# Sequence changes in a minibinder against methylmalonyl-CoA epimerase

The target was primate mitochondrial methylmalonyl-CoA epimerase.

Target sequence: MTSFLLGTLKGLFSRLQAPIPTLRASSTSQPLDQVAGSLWNLGRLNHVAIAVPDLEKAAAFYKNILGAQVSEAVPLPEHGVSVVFVNLGNTKMELLHPLGRDSPIAGFLQKNKAGGMHHICIEVDNINAAVMDLKTKKIRSLSEEVKIGAHGKPVIFLHPKDCGGVLVELEQA

Starting binder sequence: NSSLSSGEALEELEEFRFTAMQYRDIIESILRKAEASGGEDRRRYERQAAELLRKLIRYIADYERRN

The two are predicted to dock like this:
Amino acid sequence: MTSFLLGTLKGLFSRLQAPIPTLRASSTSQPLDQVAGSLWNLGRLNHVAIAVPDLEKAAAFYKNILGAQVSEAVPLPEHGVSVVFVNLGNTKMELLHPLGRDSPIAGFLQKNKAGGMHHICIEVDNINAAVMDLKTKKIRSLSEEVKIGAHGKPVIFLHPKDCGGVLVELEQA
Amino acid sequence: NSSLSSGEALEELEEFRFTAMQYRDIIESILRKAEASGGEDRRRYERQAAELLRKLIRYIADYERRN
Repeated sequence: MTSFLLGTLKGLFSRLQAPIPTLRASSTSQPLDQVAGSLWNLGRLNHVAIAVPDLEKAAAFYKNILGAQVSEAVPLPEHGVSVVFVNLGNTKMELLHPLGRDSPIAGFLQKNKAGGMHHICIEVDNINAAVMDLKTKKIRSLSEEVKIGAHGKPVIFLHPKDCGGVLVELEQA
Repeated sequence: NSSLSSGEALEELEEFRFTAMQYRDIIESILRKAEASGGEDRRRYERQAAELLRKLIRYIADYERRN
């Protein structure tokens, strides 16, 4: 099944003549002059997630008023949301609306009926090292272990009480 | 829309490509979860990926029909 689905997906994109994706110059090797004791580095802002009460209306604002490139809505039922991606070039915004009965953002929208910033996602070059280091510094995470996030990368959420009131997601680059 | 200017056609193409790439990235991530899983978890991930792939196929077909 997985091989068939991967093959179908690859066939679709070979037909589309899509632009070559931007190559990311990602290196795990570093100069010997790294700071002693540092086993990980913070990277770029991957995305800002915004919970919205009306996904179509929010997408229209970014597309038609601000002039951004936006996606169509993409349903992610495993994560309980529908997502519109807003391309900003150097990062993305994710416009999130609840999908299904037990959406993790339903409570946020109940408390913030007009919507609002839900979390930020920052890349790290070594998420396991980051988690271990943050634990020694008594920074709480919302889960005991790293999980696979919506982008197929290892992720972990940090407790907002320890992050100045911001829900911070770390994602392996 | 049957009548688009060249600027509007380019914007529609760029939106189509960006959306299709988001679908691809998400489907690939679910399939990686499926490969790392067994039993019912694997089957669940495979069903999710198949559902999204069906939506992507329809999305592509709708775009190609208009253009």

All structures and changes in binding described here were predicted by computation, not measured.

1. The first mutant combined Phe16Ser and Gln22Glu in the binder's first helix. Phe16 had rested against the target's Leu16, while Gln22 had touched the target's Phe85 and hydrogen-bonded to its Lys92. Carrying both changes, the binder was predicted to be far weaker than the starting design. It could not be placed reliably on the target. Losing an aromatic contact or adding a charge beside a hydrophobic ring could have been responsible, but the two effects could not be separated.

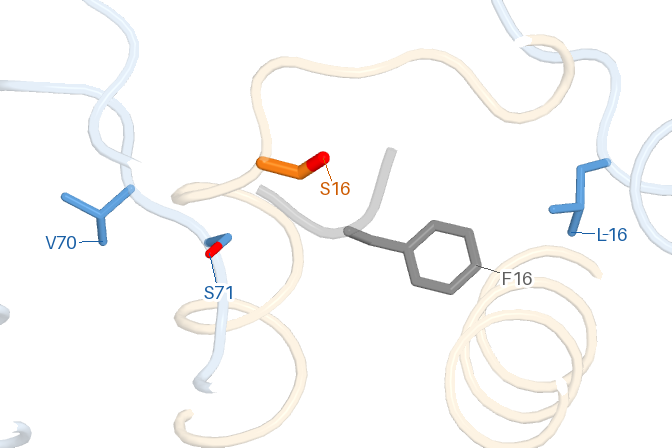
Phe16Ser overlaid on the earlier pose near the target's Leu16, Val70 and Ser71, with the old side chain gray, the new one orange and target residues blue. These views use one predicted model apiece and draw its polar contacts as dashes; only those that persist from model to model count as bonds in the text.

2. Glu35Thr altered a first-helix residue that had leaned on the target's Thr2. With this change in place, predicted binding was about the same as for the starting design, so Glu35 stayed. The shorter threonine only grazed Thr2, which suggested that this contact contributed little.

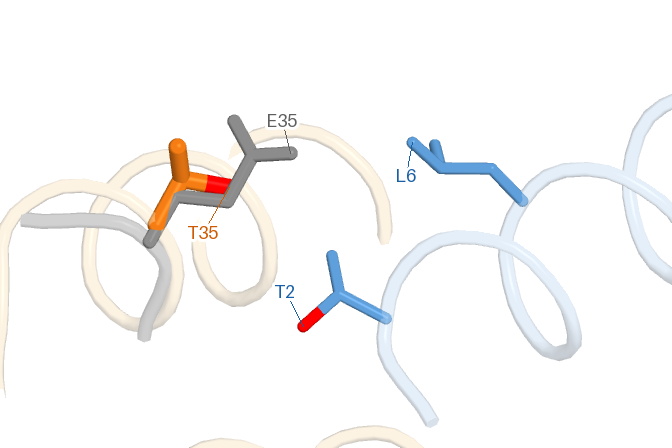
Glu35Thr beside the target's Thr2 and Leu6.

3. Phe18Leu in the first helix was paired with Gln48Tyr in the second. Phe18 had covered the target's Gln69, Val70, Ser71, Phe85, Asn87 and Lys92, and Gln48 had met the target's Glu78. This mutant was expected to bind more loosely than the starting design and was set aside. No dependable bound arrangement emerged. Leucine may have been too small to replace the ring across so broad a patch, although the tyrosine could also have contributed.

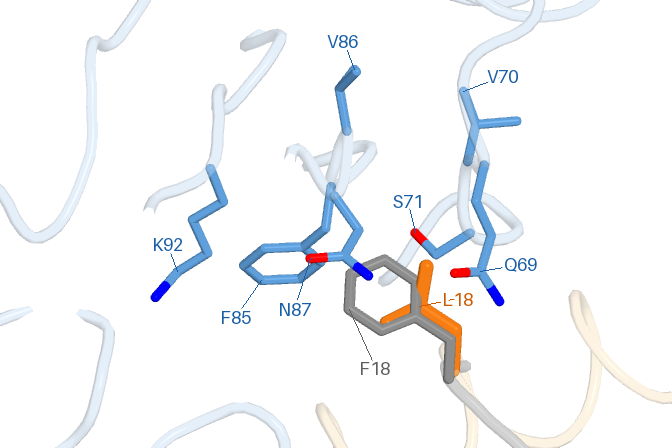
Phe18Leu among target residues including Val70, Phe85, Asn87 and Lys92.

4. Ile57Glu replaced a second-helix side chain that had lain against the target's Leu12. For this change, the model expected binding to fall relative to the starting design, which remained the best design so far. The mutant's position on the target was uncertain. A plausible reason was that a carboxylate gives up favorable contact with water when pressed against leucine and receives little in return.

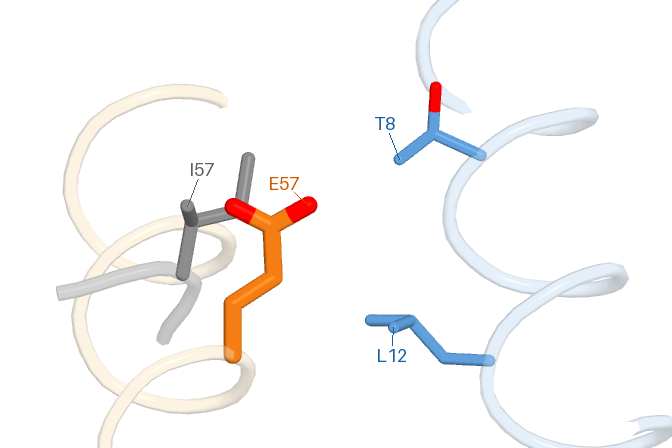
Ile57Glu near the target's Thr8 and Leu12.

5. Met21Tyr and Ser29Asn came together in the first helix. Met21 had only brushed the target's Phe13, and Ser29 had touched its Gly152. Given both changes, the binder was predicted to bind far better than the starting design, and this mutant became the best design so far. Tyr21 settled against the target's Phe13 and Pro19, while Asn29 hydrogen-bonded to the backbone of the target's His151 and touched its Gly152 and Lys153. The binder also gained contacts from Ile26 and Tyr45 to the target's His151 and Ile148, respectively, and a hydrogen bond from Tyr59 to the target's Glu72, though its Gln22 lost the bond to Lys92. Aromatic packing and the new backbone bond may both have helped, but neither change was tested alone.

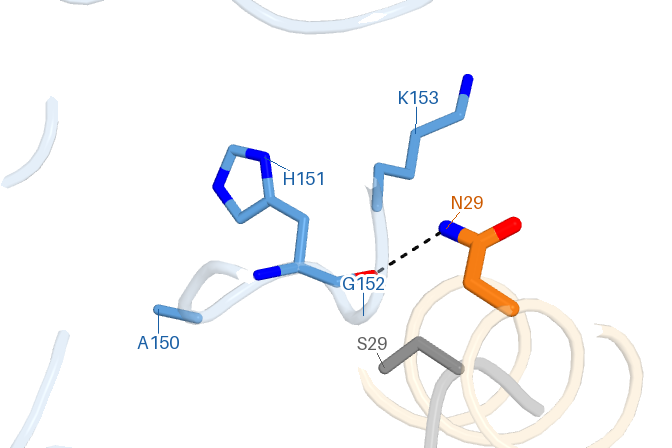
Ser29Asn beside the target's Ala150, His151, Gly152 and Lys153.

6. Leu56Trp enlarged a second-helix residue that had sat against the target's Leu12 and Phe13. Carrying it, the binder was modelled as far weaker than the best design so far. Tryptophan reached the target's Phe13, Leu16, Gln17 and Ile20, but the binder shifted, and its Phe16, Ala20 and Tyr21 lost contacts even as others formed. The bulky ring probably could not fit without disturbing the surrounding interface.

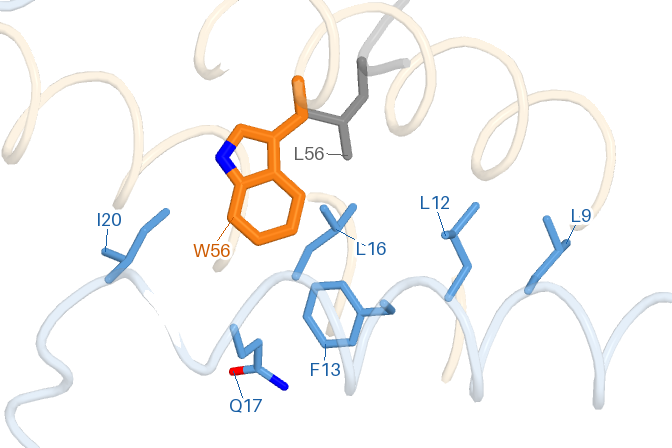
Leu56Trp among target residues including Leu12, Phe13, Leu16 and Ile20.

7. Glu46Ile changed a second-helix residue that had touched the target's Met1 and hydrogen-bonded to both the backbone and side chain of its Thr2. With isoleucine in place, computed binding was weaker than for the best design so far. Ile46 still touched both residues, but its side chain could not form those bonds, and the binder's Arg42 also lost its bond to Thr2. This end of the target appeared to need a polar partner.

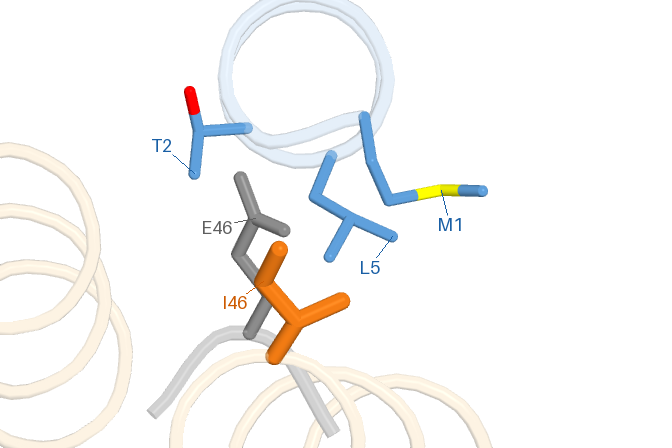
Glu46Ile near the target's Met1, Thr2 and Leu5.

8. Ile30Ser altered a first-helix residue that had made only glancing contact with the target's Gly152. The prediction was a far looser binder than the best design so far. No trustworthy placement was found, and the small original contact did not explain so large a loss. Isoleucine may have supported the binder's own fold.

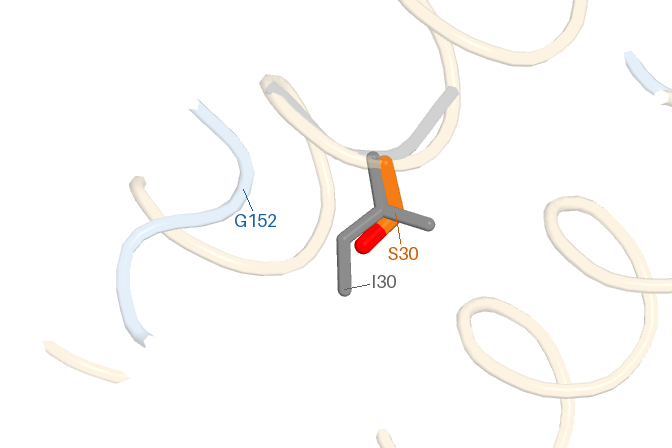
Ile30Ser overlaid on the earlier pose beside the target's Gly152.

9. Phe18Lys replaced the first-helix ring that lay across the target's Gln69, Val70, Ser71, Phe85 and Asn87. For this change, the model expected binding to fall far below that of the best design so far. The bound arrangement was left unresolved. A flexible, charged chain was probably a poor substitute for a flat hydrophobic surface. Made alone, this change pointed to the importance of Phe18 more directly than the earlier leucine mutant had.

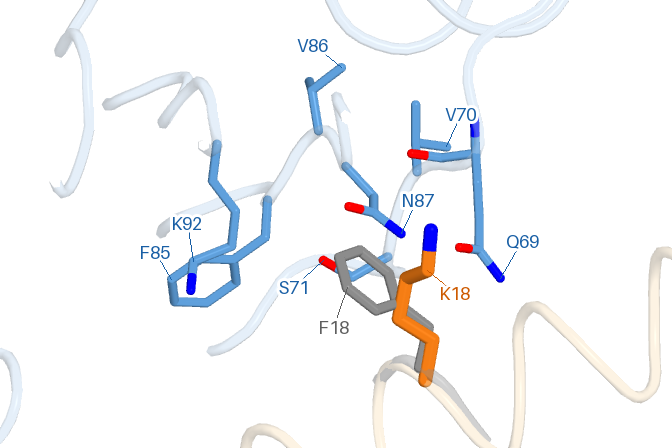
Phe18Lys overlaid on the earlier pose among target residues including Gln69, Val70, Ser71 and Phe85.

10. Glu15Arg reversed a charge in the first helix. Glu15 had formed a salt bridge with the target's Lys63 while lying against its similarly charged Glu72. Given arginine, the binder was predicted to bind better than the best design so far, and the change was carried forward. Arg15 stretched along the target's Lys63, Val70, Ser71 and Glu72, hydrogen-bonding to the backbone of Val70 and Ser71, and the binder's Glu11 took over the salt bridge. These gains, with relief of the repulsion from Glu72, apparently outweighed placing a positive charge near Lys63 and losing the hydrogen bond from the binder's Tyr59.

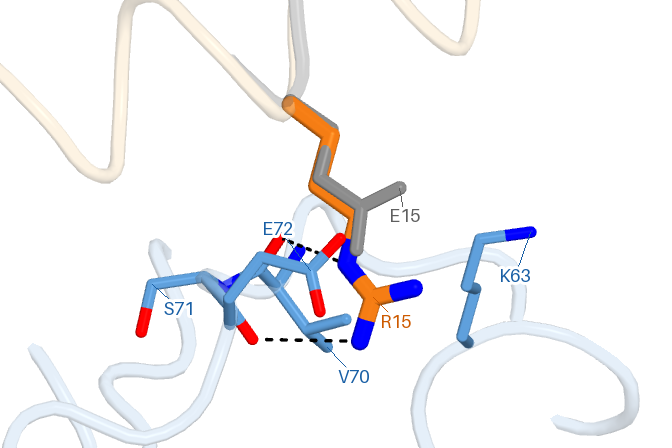
Glu15Arg beside the target's Lys63, Val70, Ser71 and Glu72.

11. Ile57Glu was tried again, now in the binder containing Arg15, Tyr21 and Asn29, where Ile57 still met the target's Leu12. Carrying the glutamate, the binder was expected to be far weaker than the best design so far. Glu57 remained against Leu12. The binder's Gln22 and Asn29 gained hydrogen bonds, but its Glu11 lost the salt bridge and its Arg15 lost part of its hold. The results in both backgrounds fitted a penalty for putting charge against a hydrophobic surface.

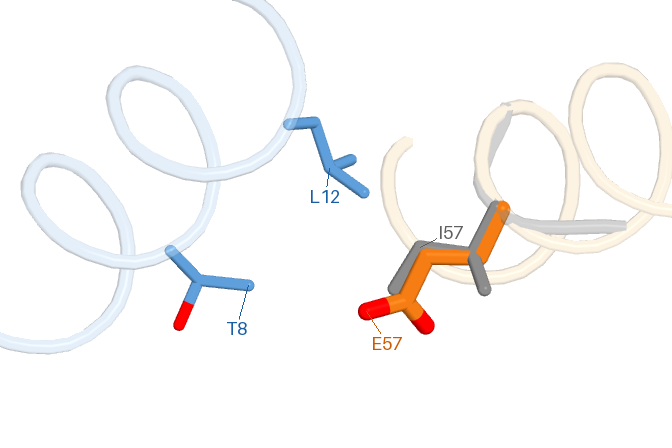
Ile57Glu near the target's Thr8 and Leu12, with the old binder overlaid on the new pose.

12. Leu56Ala shortened the second-helix leucine that contacted the target's Leu12 and Phe13. With alanine in place, modelled binding was about the same as for the best design so far, and leucine was retained. Ala56 scarcely reached Leu12, while small contact gains and losses appeared elsewhere. Together with the tryptophan result, this suggested that the position tolerated spare room much better than extra bulk.

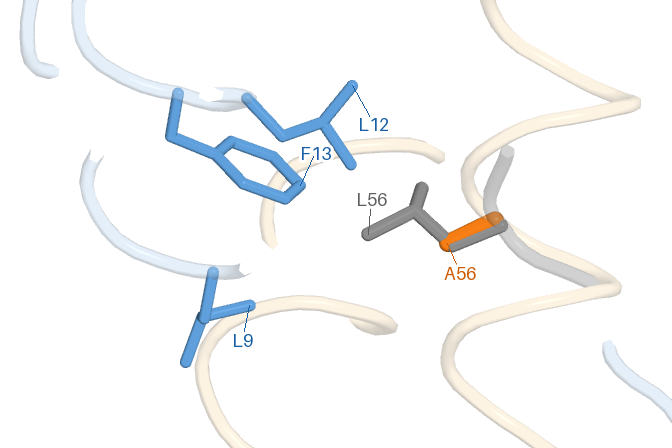
Leu56Ala beside the target's Leu9, Leu12 and Phe13.

13. Ala20Phe in the first helix was combined with Glu46Val in the second. Ala20 had faced the target's Phe13, and Glu46 had touched the target's Met1 and hydrogen-bonded to its Thr2. This pair was computed to bind more loosely than the best design so far. The binder moved: Phe20 met the target's Leu16, Val46 touched Thr2 without hydrogen bonds, and the binder's Phe16, Arg24 and Ile27 lost contacts. Crowding at position 20 was plausible, as was the loss of polar bonds already seen with Glu46Ile, but their shares were unknown.

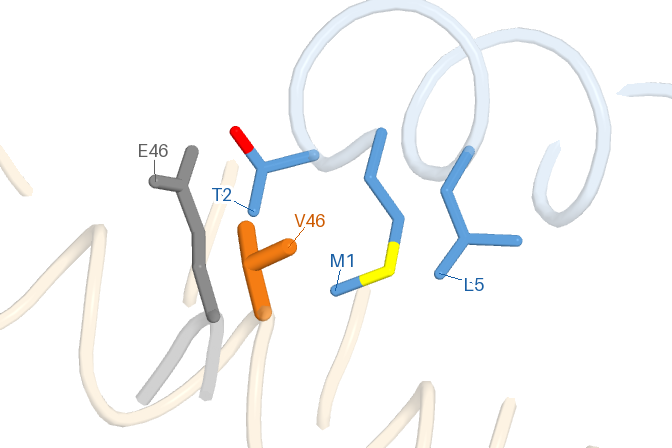
Glu46Val near the target's Met1, Thr2 and Leu5.

14. Arg15Val replaced the first-helix arginine that had touched the target's Lys63 and Glu72 and bonded to the backbone of its Val70 and Ser71. For this change, the model expected binding to drop below that of the best design so far. Val15 reached only Glu72. Because valine also lacked a negative charge, arginine's advantage over it probably came from reach and hydrogen bonding.

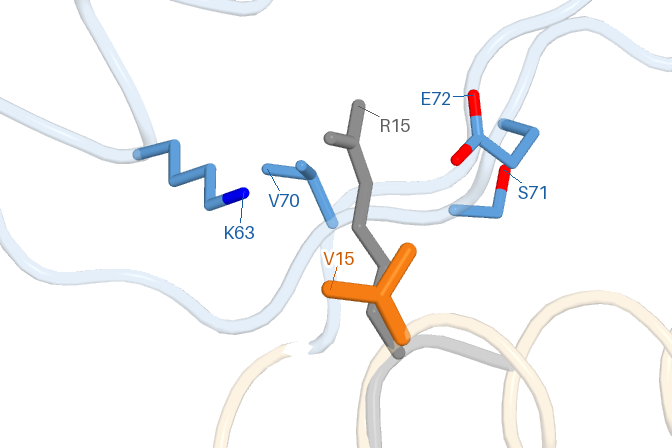
Arg15Val beside the target's Lys63, Val70, Ser71 and Glu72.

15. Glu14Ala and Glu28Leu removed two acidic side chains from the first helix. Glu14 had skimmed the target's Gln69, and Glu28 had rested on its Leu9. Given this pair, the binder was predicted to bind worse than the best design so far. Ala14 stayed at the fringe, while Leu28 kept Leu9 and added the target's Ile20 and Pro21. The binder's Arg24 traded Leu9 for Ile20, and new contacts formed with the target's Leu23. These contacts did not clearly explain the decline, and neither change could be singled out.

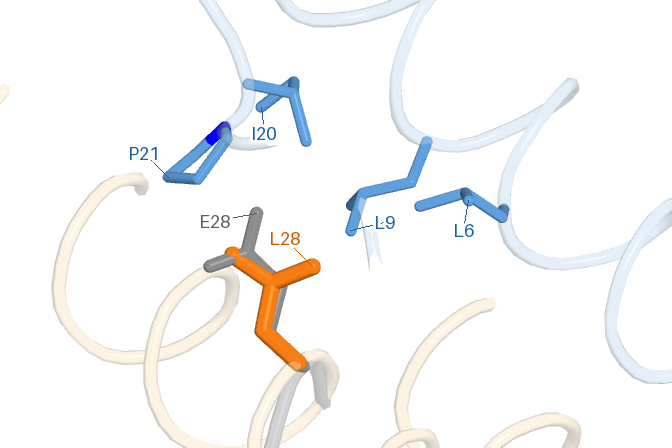
Glu28Leu among the target's Leu6, Leu9, Ile20 and Pro21.

16. Lys33Ala shortened a first-helix residue that had lain against the target's Ile148. Carrying alanine, the binder was predicted to be stronger than the best design so far, and the change was kept. Ala33 still touched Ile148, so the contacts alone offered no explanation. A small, uncharged, helix-favoring residue may simply have suited that hydrophobic neighbor better.

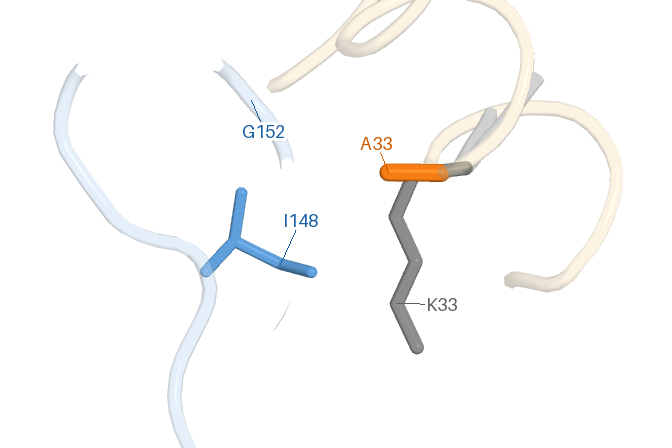
Lys33Ala beside the target's Ile148 and Gly152.

The best design overall carried Glu15Arg, Met21Tyr, Ser29Asn and Lys33Ala. Its interface was modelled with confidence, and it was predicted to bind far better than the starting design.

Final binder sequence: NSSLSSGEALEELERFRFTAYQYRDIIENILRAAEASGGEDRRRYERQAAELLRKLIRYIADYERRN

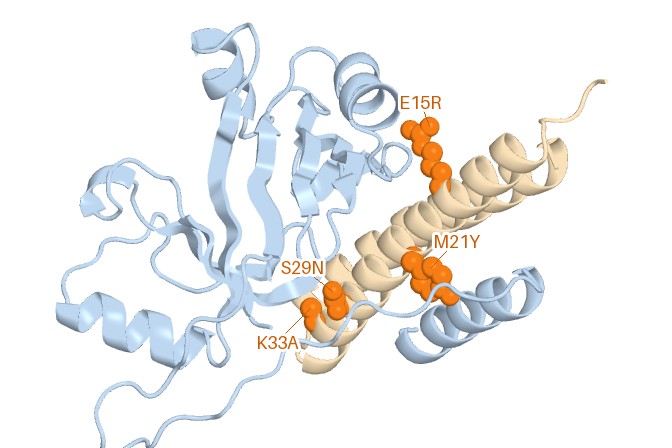
The whole final complex, with the target pale blue, the binder pale orange and the side chains that differ from the start shown as orange spheres.

Against this target, the predictions favored a binder that combined hydrophobic packing with hydrogen bonds to the target's backbone. On the binder, that meant phenylalanine at 18 over the target's Val70 and Phe85, a hydrophobic residue at 57 against its Leu12, arginine at 15 reaching the backbone of its Val70 and Ser71, and glutamate at 46 bonding to its Thr2. The binder's Tyr21 and Asn29 were favored as a pair, alanine was preferred to lysine at 33, and Ile30 was worth keeping despite its slight contact. Smaller side chains were tolerated at binder positions 35 and 56. The predictions argued against lysine at 18, glutamate at 57, serine at 30, tryptophan at 56, and branched hydrophobic residues in place of the hydrogen-bonding side chains at 15 and 46.